The starting design is a nanobody that sits against a helix, a loop and a strand of its target, an HMA domain-containing protein from an unclassified Acidobacteriota bacterium. All the structures here are models, and every effect on binding is a prediction from scoring their interfaces, with nothing measured.

Target sequence: MSRFTHLLATLGFRRVVPGREEMTATALLADREFLVPNMVCEGCAEKIAGALTSMPGVREITSKVAKKRIRVRYEPGKVQEHQLKDALTKIGFTALDAPENT

Starting nanobody: QVQLQESGGGLVQAGGSLRLSCAASGSIYRINLMGWYRQAPGKQRELVAAIYSGGTTNYANSVKGRFTISRDNAANTVYLQMNSLKPEDTAVYYCNVFALLSPEYGLRYWGQGTQVTVSS

Computed backbone of the complex, before any changes:
Amino acid sequence: MSRFTHLLATLGFRRVVPGREEMTATALLADREFLVPNMVCEGCAEKIAGALTSMPGVREITSKVAKKRIRVRYEPGKVQEHQLKDALTKIGFTALDAPENT
Amino acid sequence: QVQLQESGGGLVQAGGSLRLSCAASGSIYRINLMGWYRQAPGKQRELVAAIYSGGTTNYANSVKGRFTISRDNAANTVYLQMNSLKPEDTAVYYCNVFALLSPEYGLRYWGQGTQVTVSS
């Protein structure tokens, strides 16, 4: 059973064996989805991605322009949720949390 | 799936130059960001330089004026020209790429690292 999952685009290049050893990437990620009502085109999504990817703790981004949604997986020890929102606000986009109780 | 091929590291005397290369290959729709981070022994990994798909660049203050990042979009390759090297530039340099695998989905990838050693 010497399978080594190639590592993870994380902090450092390393090879890890999944299982009991703590994985550096997916197992340690926070996952947040934002509604971004003024993300109306691919150009908007590109600007948002650019702002978010400048934070190296941001590991994965999914964007759905038609649905006005951005999903971000990130390392919570390096990036906090409010920093993601602040980055979007700084470039002119509103980021709302997941659907409310409404 | 994306693979990164790094090259260009080595040993150089202070005041010298090196050029690092990193080529991204695989099923890539677009690359948003290519860049370099470095980690010296006992230190945290730090940004060196990044270049975005639109050509905007970002440099660490410690390397401004000495290092130049550029990219060849047709080859999905990023270069770091390192001039006027100092002993404090000694580190492992890691290629970093944020690649879109589809119009809606992107991931961050890291290279294996290449050693740069600057002797006095």
């Amino acid at each position: 059973m010497s399978r080594f999952t190639h590592l993870l685009a994380t902090l450092g290049f390393r090879r890890v064996v999944p299982g009991r050893e703590e994985m550096t990437a997916t197992a340690l990620l926070a996952d947040r989805e934002f509604l971004v009502p003024n993300m109306v085109c691919e150009g908007c999504a590109e600007k948002i991605a650019g702002a978010l990817t400048s934070m190296p703790g941001v590991r994965e981004i999914t964007s759905k322009v038609a649905k006005k949604r951005i999903r971000v997986r990130y390392e919570p020890g390096k990036v906090q949720e409010h920093q993601l929102k602040d980055a979007l606000t700084k470039i002119g986009f509103t980021a709302l949390d997941a659907p409310e109780n409404t | 799936q994306v693979q990164l091929q790094e090259s260009g590291g080595g040993l150089v005397q202070a005041g010298g130059s090196l050029r690092l290369s990193c080529a991204a290959s695989g099923s890539i729709y677009r690359i948003n960001l290519m860049g370099w981070y470095r980690q010296a022994p006992g230190k945290q990994r730090e940004l060196v330089a990044a270049i975005y798909s639109g050509g905007t660049t970002n440099y660490a203050n410690s390397v401004k004026g000495r290092f130049t990042i550029s990219r060849d979009n047709a080859a999905n390759t990023v270069y770091l020209q390192m001039n006027s090297l100092k002993p404090e530039d000694t580190a492992v340099y890691y290629c970093n790429v944020f690649a879109l695998l589809s119009p809606e989905y992107g991931l961050r990838y890291w290279g294996q690292g290449t050693q740069v050693t600057v002797s006095s």

Residues are numbered sequentially along each chain, without an antibody numbering scheme. The nanobody's CDR3 runs alongside the target's strand, with E104, G106 and R108 making backbone-to-backbone hydrogen bonds to S63, I61 and R59, respectively. E104 also forms a salt bridge with the target's K64, while Y105 and L107 lie against its E60. The R108 side chain reaches the backbone where the helix turns into the loop, and F98 bridges helix and strand. From CDR1, R30 pairs with the target's E46 and L33 touches T53, while framework residue Y37 rests against P56. This is the initial working design, and each candidate is made from and compared with the working design of the moment.

The first candidate, F98R, ranks far lower. The nanobody's phenylalanine lies against the target's T53, E60 and I61, and with arginine there the model cannot place the nanobody reliably. Although E60 might seem to invite a positive charge, the ring probably covers mostly nonpolar atoms, a poor setting for a guanidinium group.

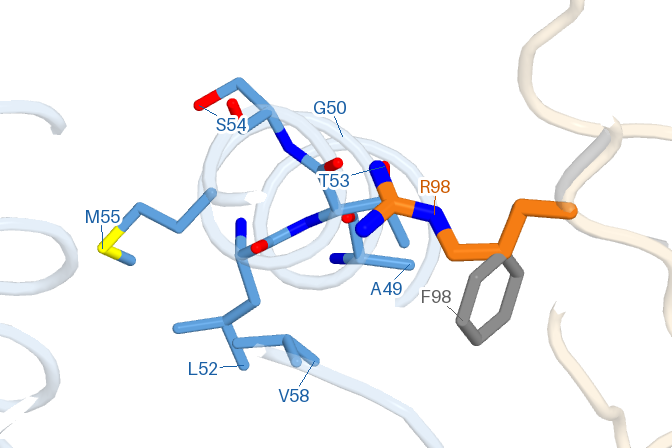
F98R overlaid on the earlier design's pose near target residues A49, L52, T53 and V58, with the old side chain gray, the new one orange and the target's residues blue. Only one of the repeated predictions is pictured each time, with dashes for its possible hydrogen bonds; only those that persist from model to model count as bonds in the text.

With Y105K, the ranking is essentially unchanged. The tyrosine hydrogen-bonds to the target's E60 and lies against it, whereas the lysine forms a salt bridge with the same residue. One reasonable interaction seems to have been traded for another, and the working design keeps its tyrosine.

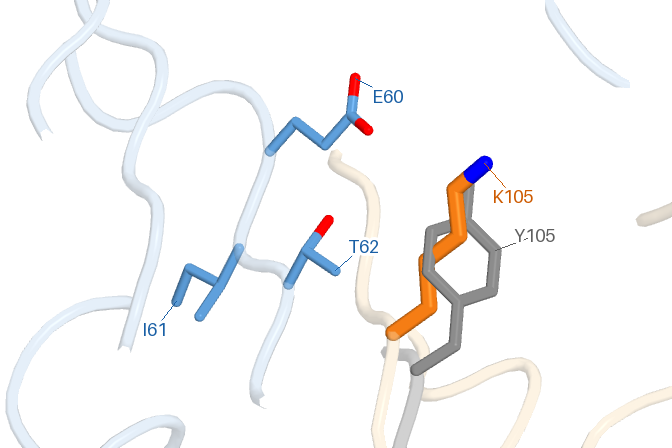
Y105K beside target residues E60, I61 and T62.

R108E is expected to be a much weaker binder. The nanobody's arginine hydrogen-bonds to the backbone of the target's T53, M55, P56 and V58 and leans against P56 and R59. The glutamate version has no dependable docking arrangement. Backbone carbonyls at the end of a helix welcome hydrogen-bond donors and positive charge, so a carboxylate is plausibly a bad match.

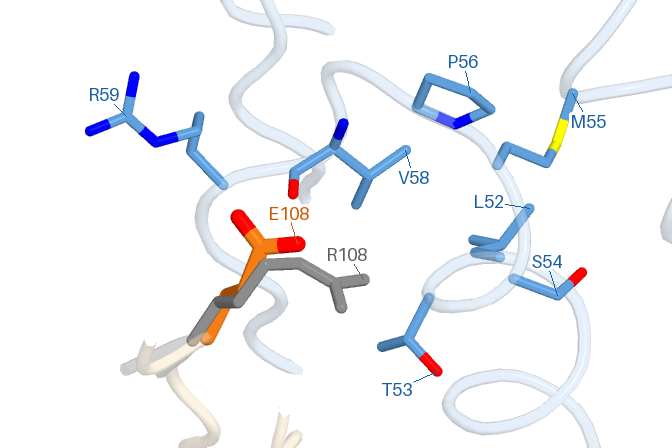
R108E with the target segment from L52 to R59.

F98W ranks much lower. Tryptophan preserves the aromatic character of the side chain that meets the target's T53, E60 and I61, yet the binding mode becomes uncertain. The larger ring may not fit between helix and strand, though there is no trustworthy structure in which to check.

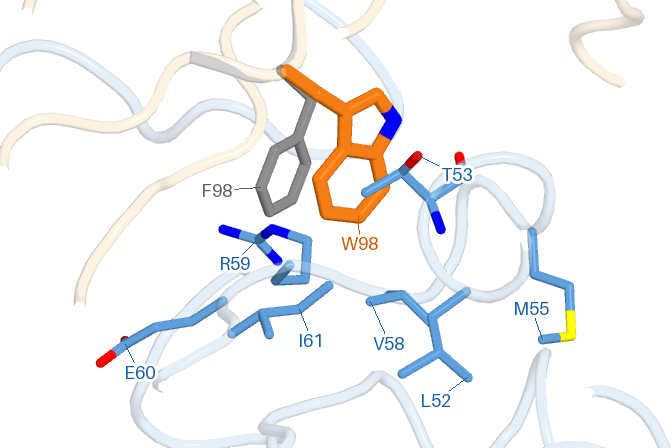
F98W superimposed on the earlier design's pose, among target residues T53, V58, E60 and I61.

Next comes R108F, which falls far below the working design. A phenyl ring could in principle lie against the target's P56, but it has no donors to replace arginine's hydrogen bonds to the loop backbone. The model does not settle on a position for this nanobody.

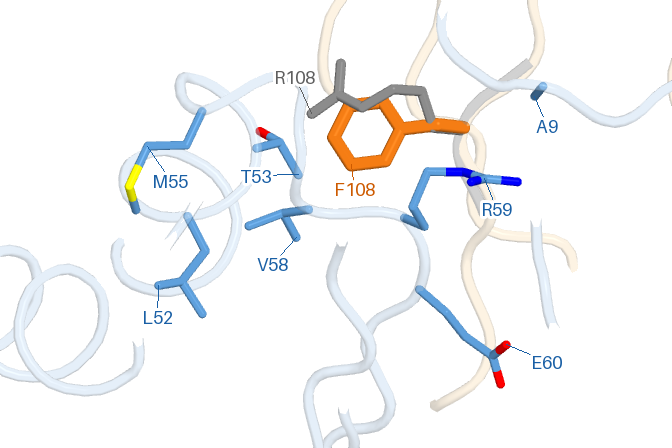
R108F placed on the earlier design's pose, near target residues T53, M55, V58 and R59.

R108K is also expected to be a far weaker binder. Lysine keeps the backbone pairing with the target's R59 and a hydrogen bond to the V58 backbone, but loses those to T53, M55 and P56. Elsewhere, the nanobody's Y37 leaves P56 and its Q3 picks up the target's V16. Positive charge alone appears insufficient, perhaps because a compact amino group cannot span the carbonyls as a broad guanidinium can.

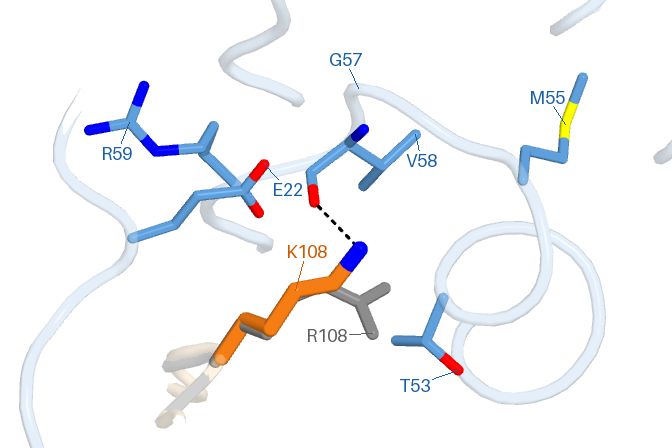
R108K near target residues T53, M55, V58 and R59, with the old binder overlaid on the new pose.

For R108W, the ranking drops steeply. The indole has an NH to donate, but it is fixed in a bulky, rigid ring that probably cannot reproduce arginine's bonds along the target's loop. No convincing complex emerges.

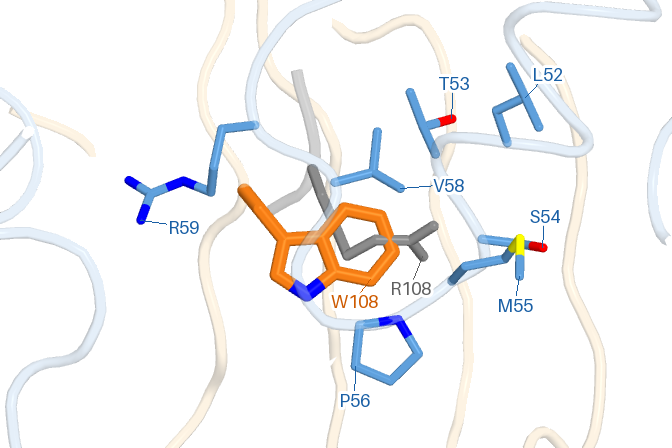
R108W alongside target residues T53, M55, P56, V58 and R59.

R108Y ranks far lower too, and again the nanobody's placement is unresolved. Tyrosine's hydroxyl seems a poor substitute for the arginine network running from the target's T53 to V58. None of the aromatic replacements suggests that extra ring surface makes up for the loss.

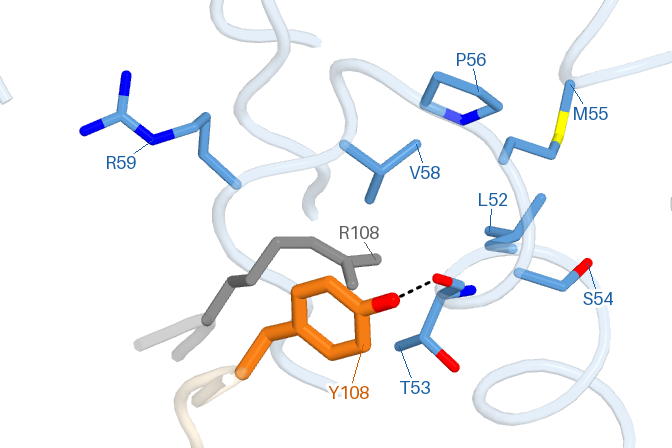
R108Y and the stretch of target between L52 and R59.

In CDR1, R30K is expected to be a stronger binder. The lysine retains the salt bridge to the target's E46, so the difference seems to lie around it. The nanobody settles into a different position, where Y29 touches and hydrogen-bonds to E46 and N32 hydrogen-bonds to T53. The smaller head group may let CDR1 sit more snugly against the helix. This candidate becomes the working design.

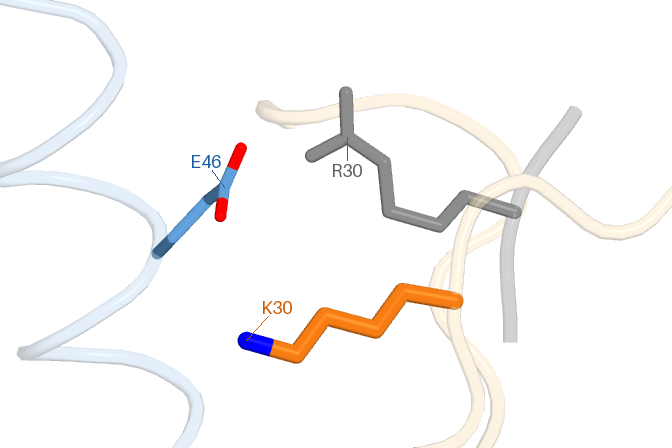
R30K with the target's E46.

F98H, made on that background, ranks much lower. The nanobody's phenylalanine now contacts the target's T53 and I61, and histidine leaves the complex without a well-defined arrangement. A smaller, more polar ring presumably covers that surface less well.

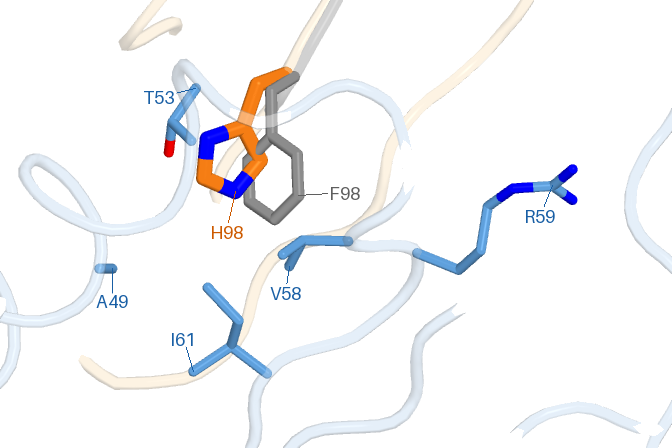
F98H overlaid on the earlier design's pose, with target residues A49, T53, V58 and I61.

The CDR3 mutation E104L ranks higher. In the current working design, the glutamate touches the target's S63 and V65 and hydrogen-bonds to the V65 backbone, but it also sits close to the like charge of E42. Leucine gives up the V65 interactions and lies against E42 and S63, keeping the backbone bond to S63 as the nanobody moves. Replacing a repulsion with nonpolar contact is a likely explanation. L104 joins K30 in the working design.

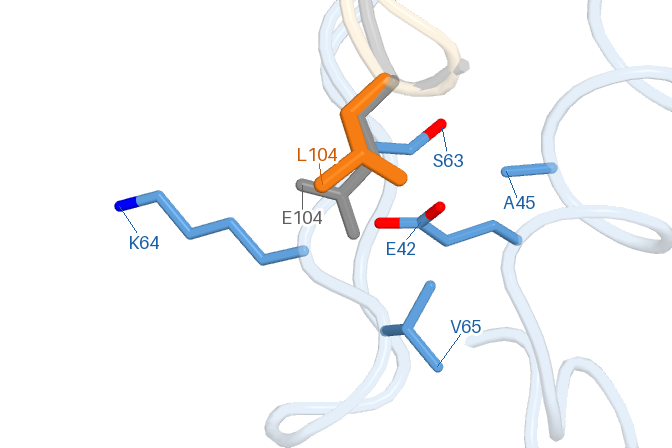
E104L among target residues E42, S63, K64 and V65.

R108T ranks about level with the working design. Threonine loses the side-chain hydrogen bonds to the target's loop, retaining only the backbone pairing and contact with R59. The nanobody repositions, so that F98 gains the target's R59 and E60 while L33 loses T53. Those new contacts may compensate, though they do not fully explain why threonine is tolerated, and the background has changed since the earlier substitutions here. The arginine network is evidently not indispensable in every setting, but with no gain from the swap, R108 stays.

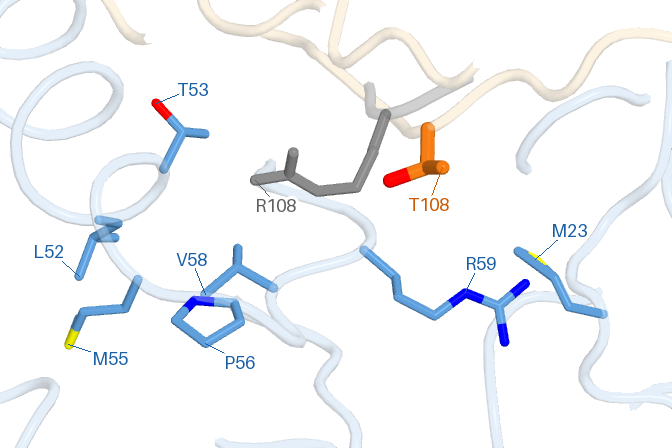
R108T near target residues T53, M55, P56, V58 and R59.

L104G is expected to be a weaker binder. Glycine preserves the backbone hydrogen bond to the target's S63, but the side-chain contacts with E42 and S63 disappear and the nanobody sits differently. Since both residues are uncharged, leucine seems to offer something beyond the absence of an acid, whether surface contact or a less flexible loop. Leucine is retained.

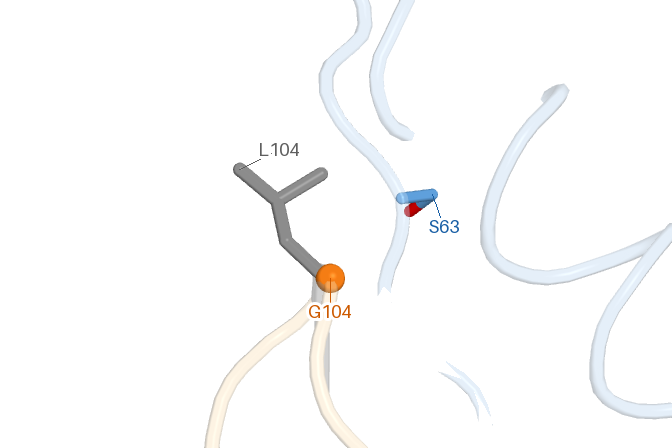
L104G beside the target's S63, with the old binder superimposed on the new pose.

R108H lands far lower in the ranking. In an altered orientation, histidine keeps the backbone pairing and contact with the target's R59 and a hydrogen bond to the V58 backbone, but lets go of T53, M55 and P56. Threonine loses those too, so missing bonds cannot be the whole story. Histidine brings no new F98 contacts, and its ring may be harder to accommodate.

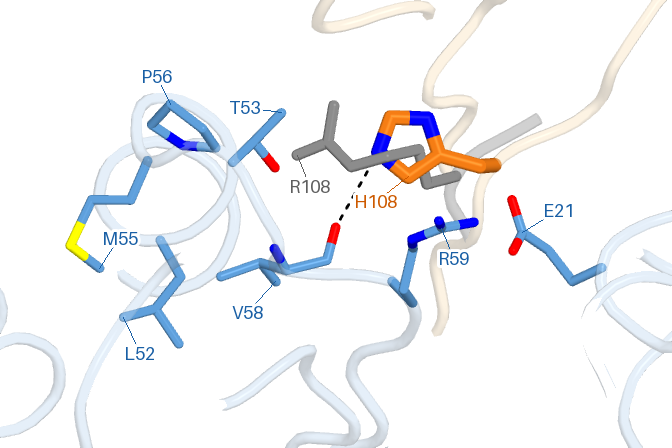
R108H with target residues T53, M55, P56, V58 and R59.

The pair P103K and Y105M gives a candidate that ranks higher. The proline touches the target's E42, while the lysine extends across both E42 and E46, putting a positive charge near an acidic patch without a defined salt bridge. At position 105, methionine keeps tyrosine's contact with the target's T62 and gives up its interactions with E60.

The nanobody also reseats itself. Y52 in CDR2 meets the target's T53, framework W110 meets P56, and R108 adds a hydrogen bond to the L52 backbone, while F98 loses I61 and L104 loses its side-chain contact with S63. Better charge matching and broader contact around the helix end may both help, but neither mutation is tested alone, so the credit cannot be divided. Both enter the working design.

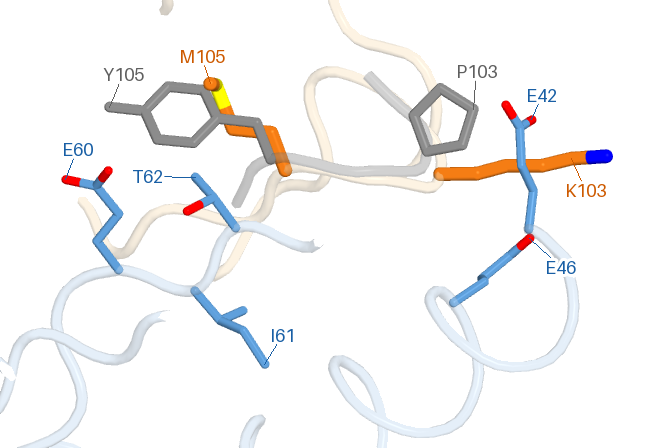
P103K and Y105M with target residues E42, E46, E60, I61 and T62.

G106M is expected to be a much weaker binder. The nanobody's glycine pairs through its backbone with the target's I61, and with methionine the model finds no reliable way to dock. There may be no room for a long side chain here, or the loop may need a conformation that glycine adopts more easily.

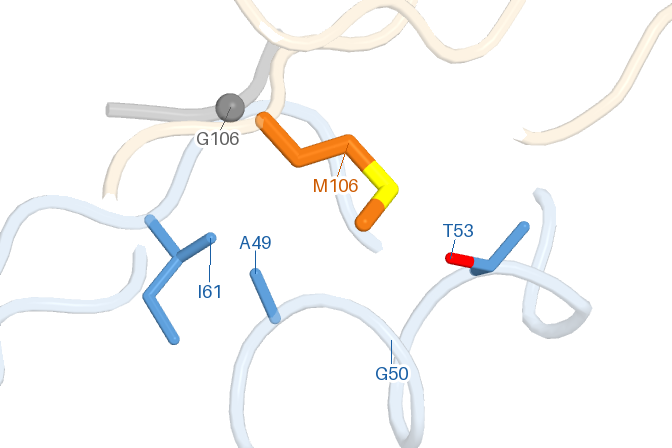
G106M placed on the earlier design's pose, near target residues A49, G50, T53 and I61.

With F98I, the ranking falls sharply and the binding mode is again uncertain. By now the phenylalanine contacts only the target's T53, yet another hydrophobic residue cannot stand in for it. Together with the arginine, tryptophan and histidine results, this suggests a need for its particular size and flat, nonpolar shape, perhaps partly to support CDR3 itself.

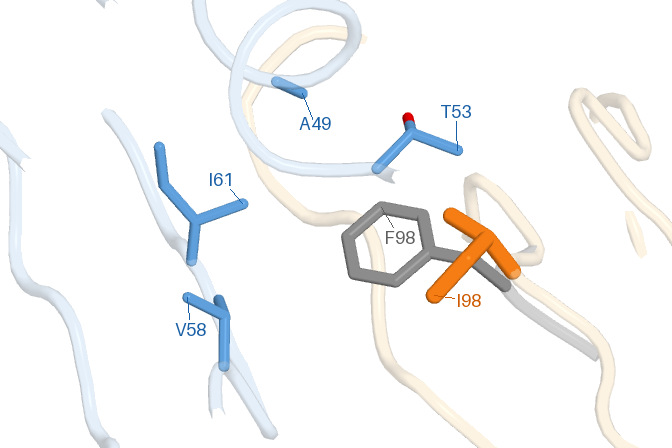
F98I superimposed on the earlier design's pose, with target residues A49, T53, V58 and I61.

L100R ranks far lower. The nanobody's leucine rests against the target's E46, and arginine turns that contact into a salt bridge. As the nanobody moves, F98 regains I61, but CDR1 suffers: Y29 loses its close contact with E46, N32 its hydrogen bond to T53, and L33 its contact with T53. With K30 and K103 already by E46, another cation probably adds too little to pay for that disruption. L100 stays.

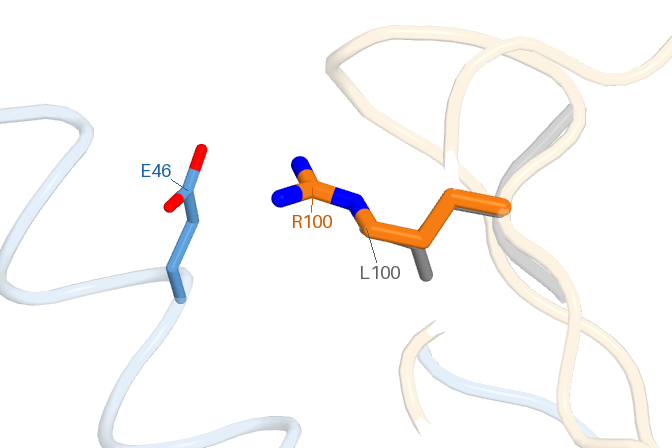
L100R beside the target's E46, with the old binder overlaid on the new pose.

The best design of the run therefore carries R30K, P103K, E104L and Y105M. It is expected to be a much stronger binder than the start, and its interface is modelled with confidence.

Final nanobody: QVQLQESGGGLVQAGGSLRLSCAASGSIYKINLMGWYRQAPGKQRELVAAIYSGGTTNYANSVKGRFTISRDNAANTVYLQMNSLKPEDTAVYYCNVFALLSKLMGLRYWGQGTQVTVSS

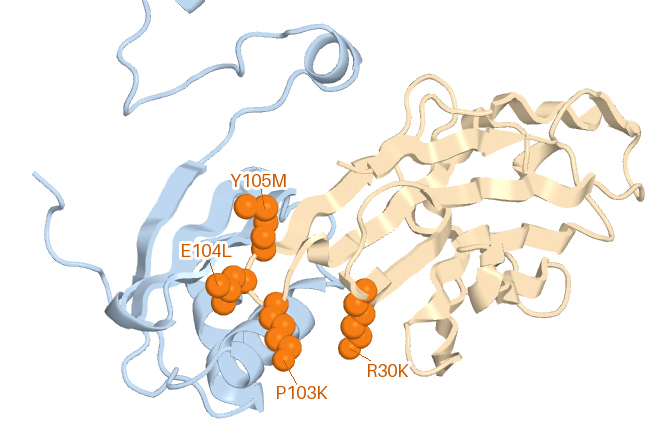
The whole final complex, with the target pale blue, the binder pale orange and the side chains that differ from the start as orange spheres.

For this target, the predictions favor a CDR3 whose backbone pairs with the strand at R59, I61 and S63, through nanobody positions 108, 106 and 104. Glycine is preferred to methionine at 106, and phenylalanine at 98, facing the target's T53, outranks every replacement tried. Arginine at 108 suits the exposed backbone from the target's L52 to V58. Threonine matches it in one background, while glutamate, lysine, histidine and the larger aromatics are best avoided. Around it, the nanobody's N32, L33 and Y52 meet T53, and Y37 and W110 meet P56.

At the target's acidic E42 and E46, the predictions favor a mixture of positive charge and uncharged contact: lysine at 30 with Y29 beside it, leucine at 100 and 104, and lysine at 103, which is supported only together with methionine at 105. They disfavor an acid next to E42, stripping the side chain from 104, and adding a salt bridge at the expense of CDR1's hold on the helix.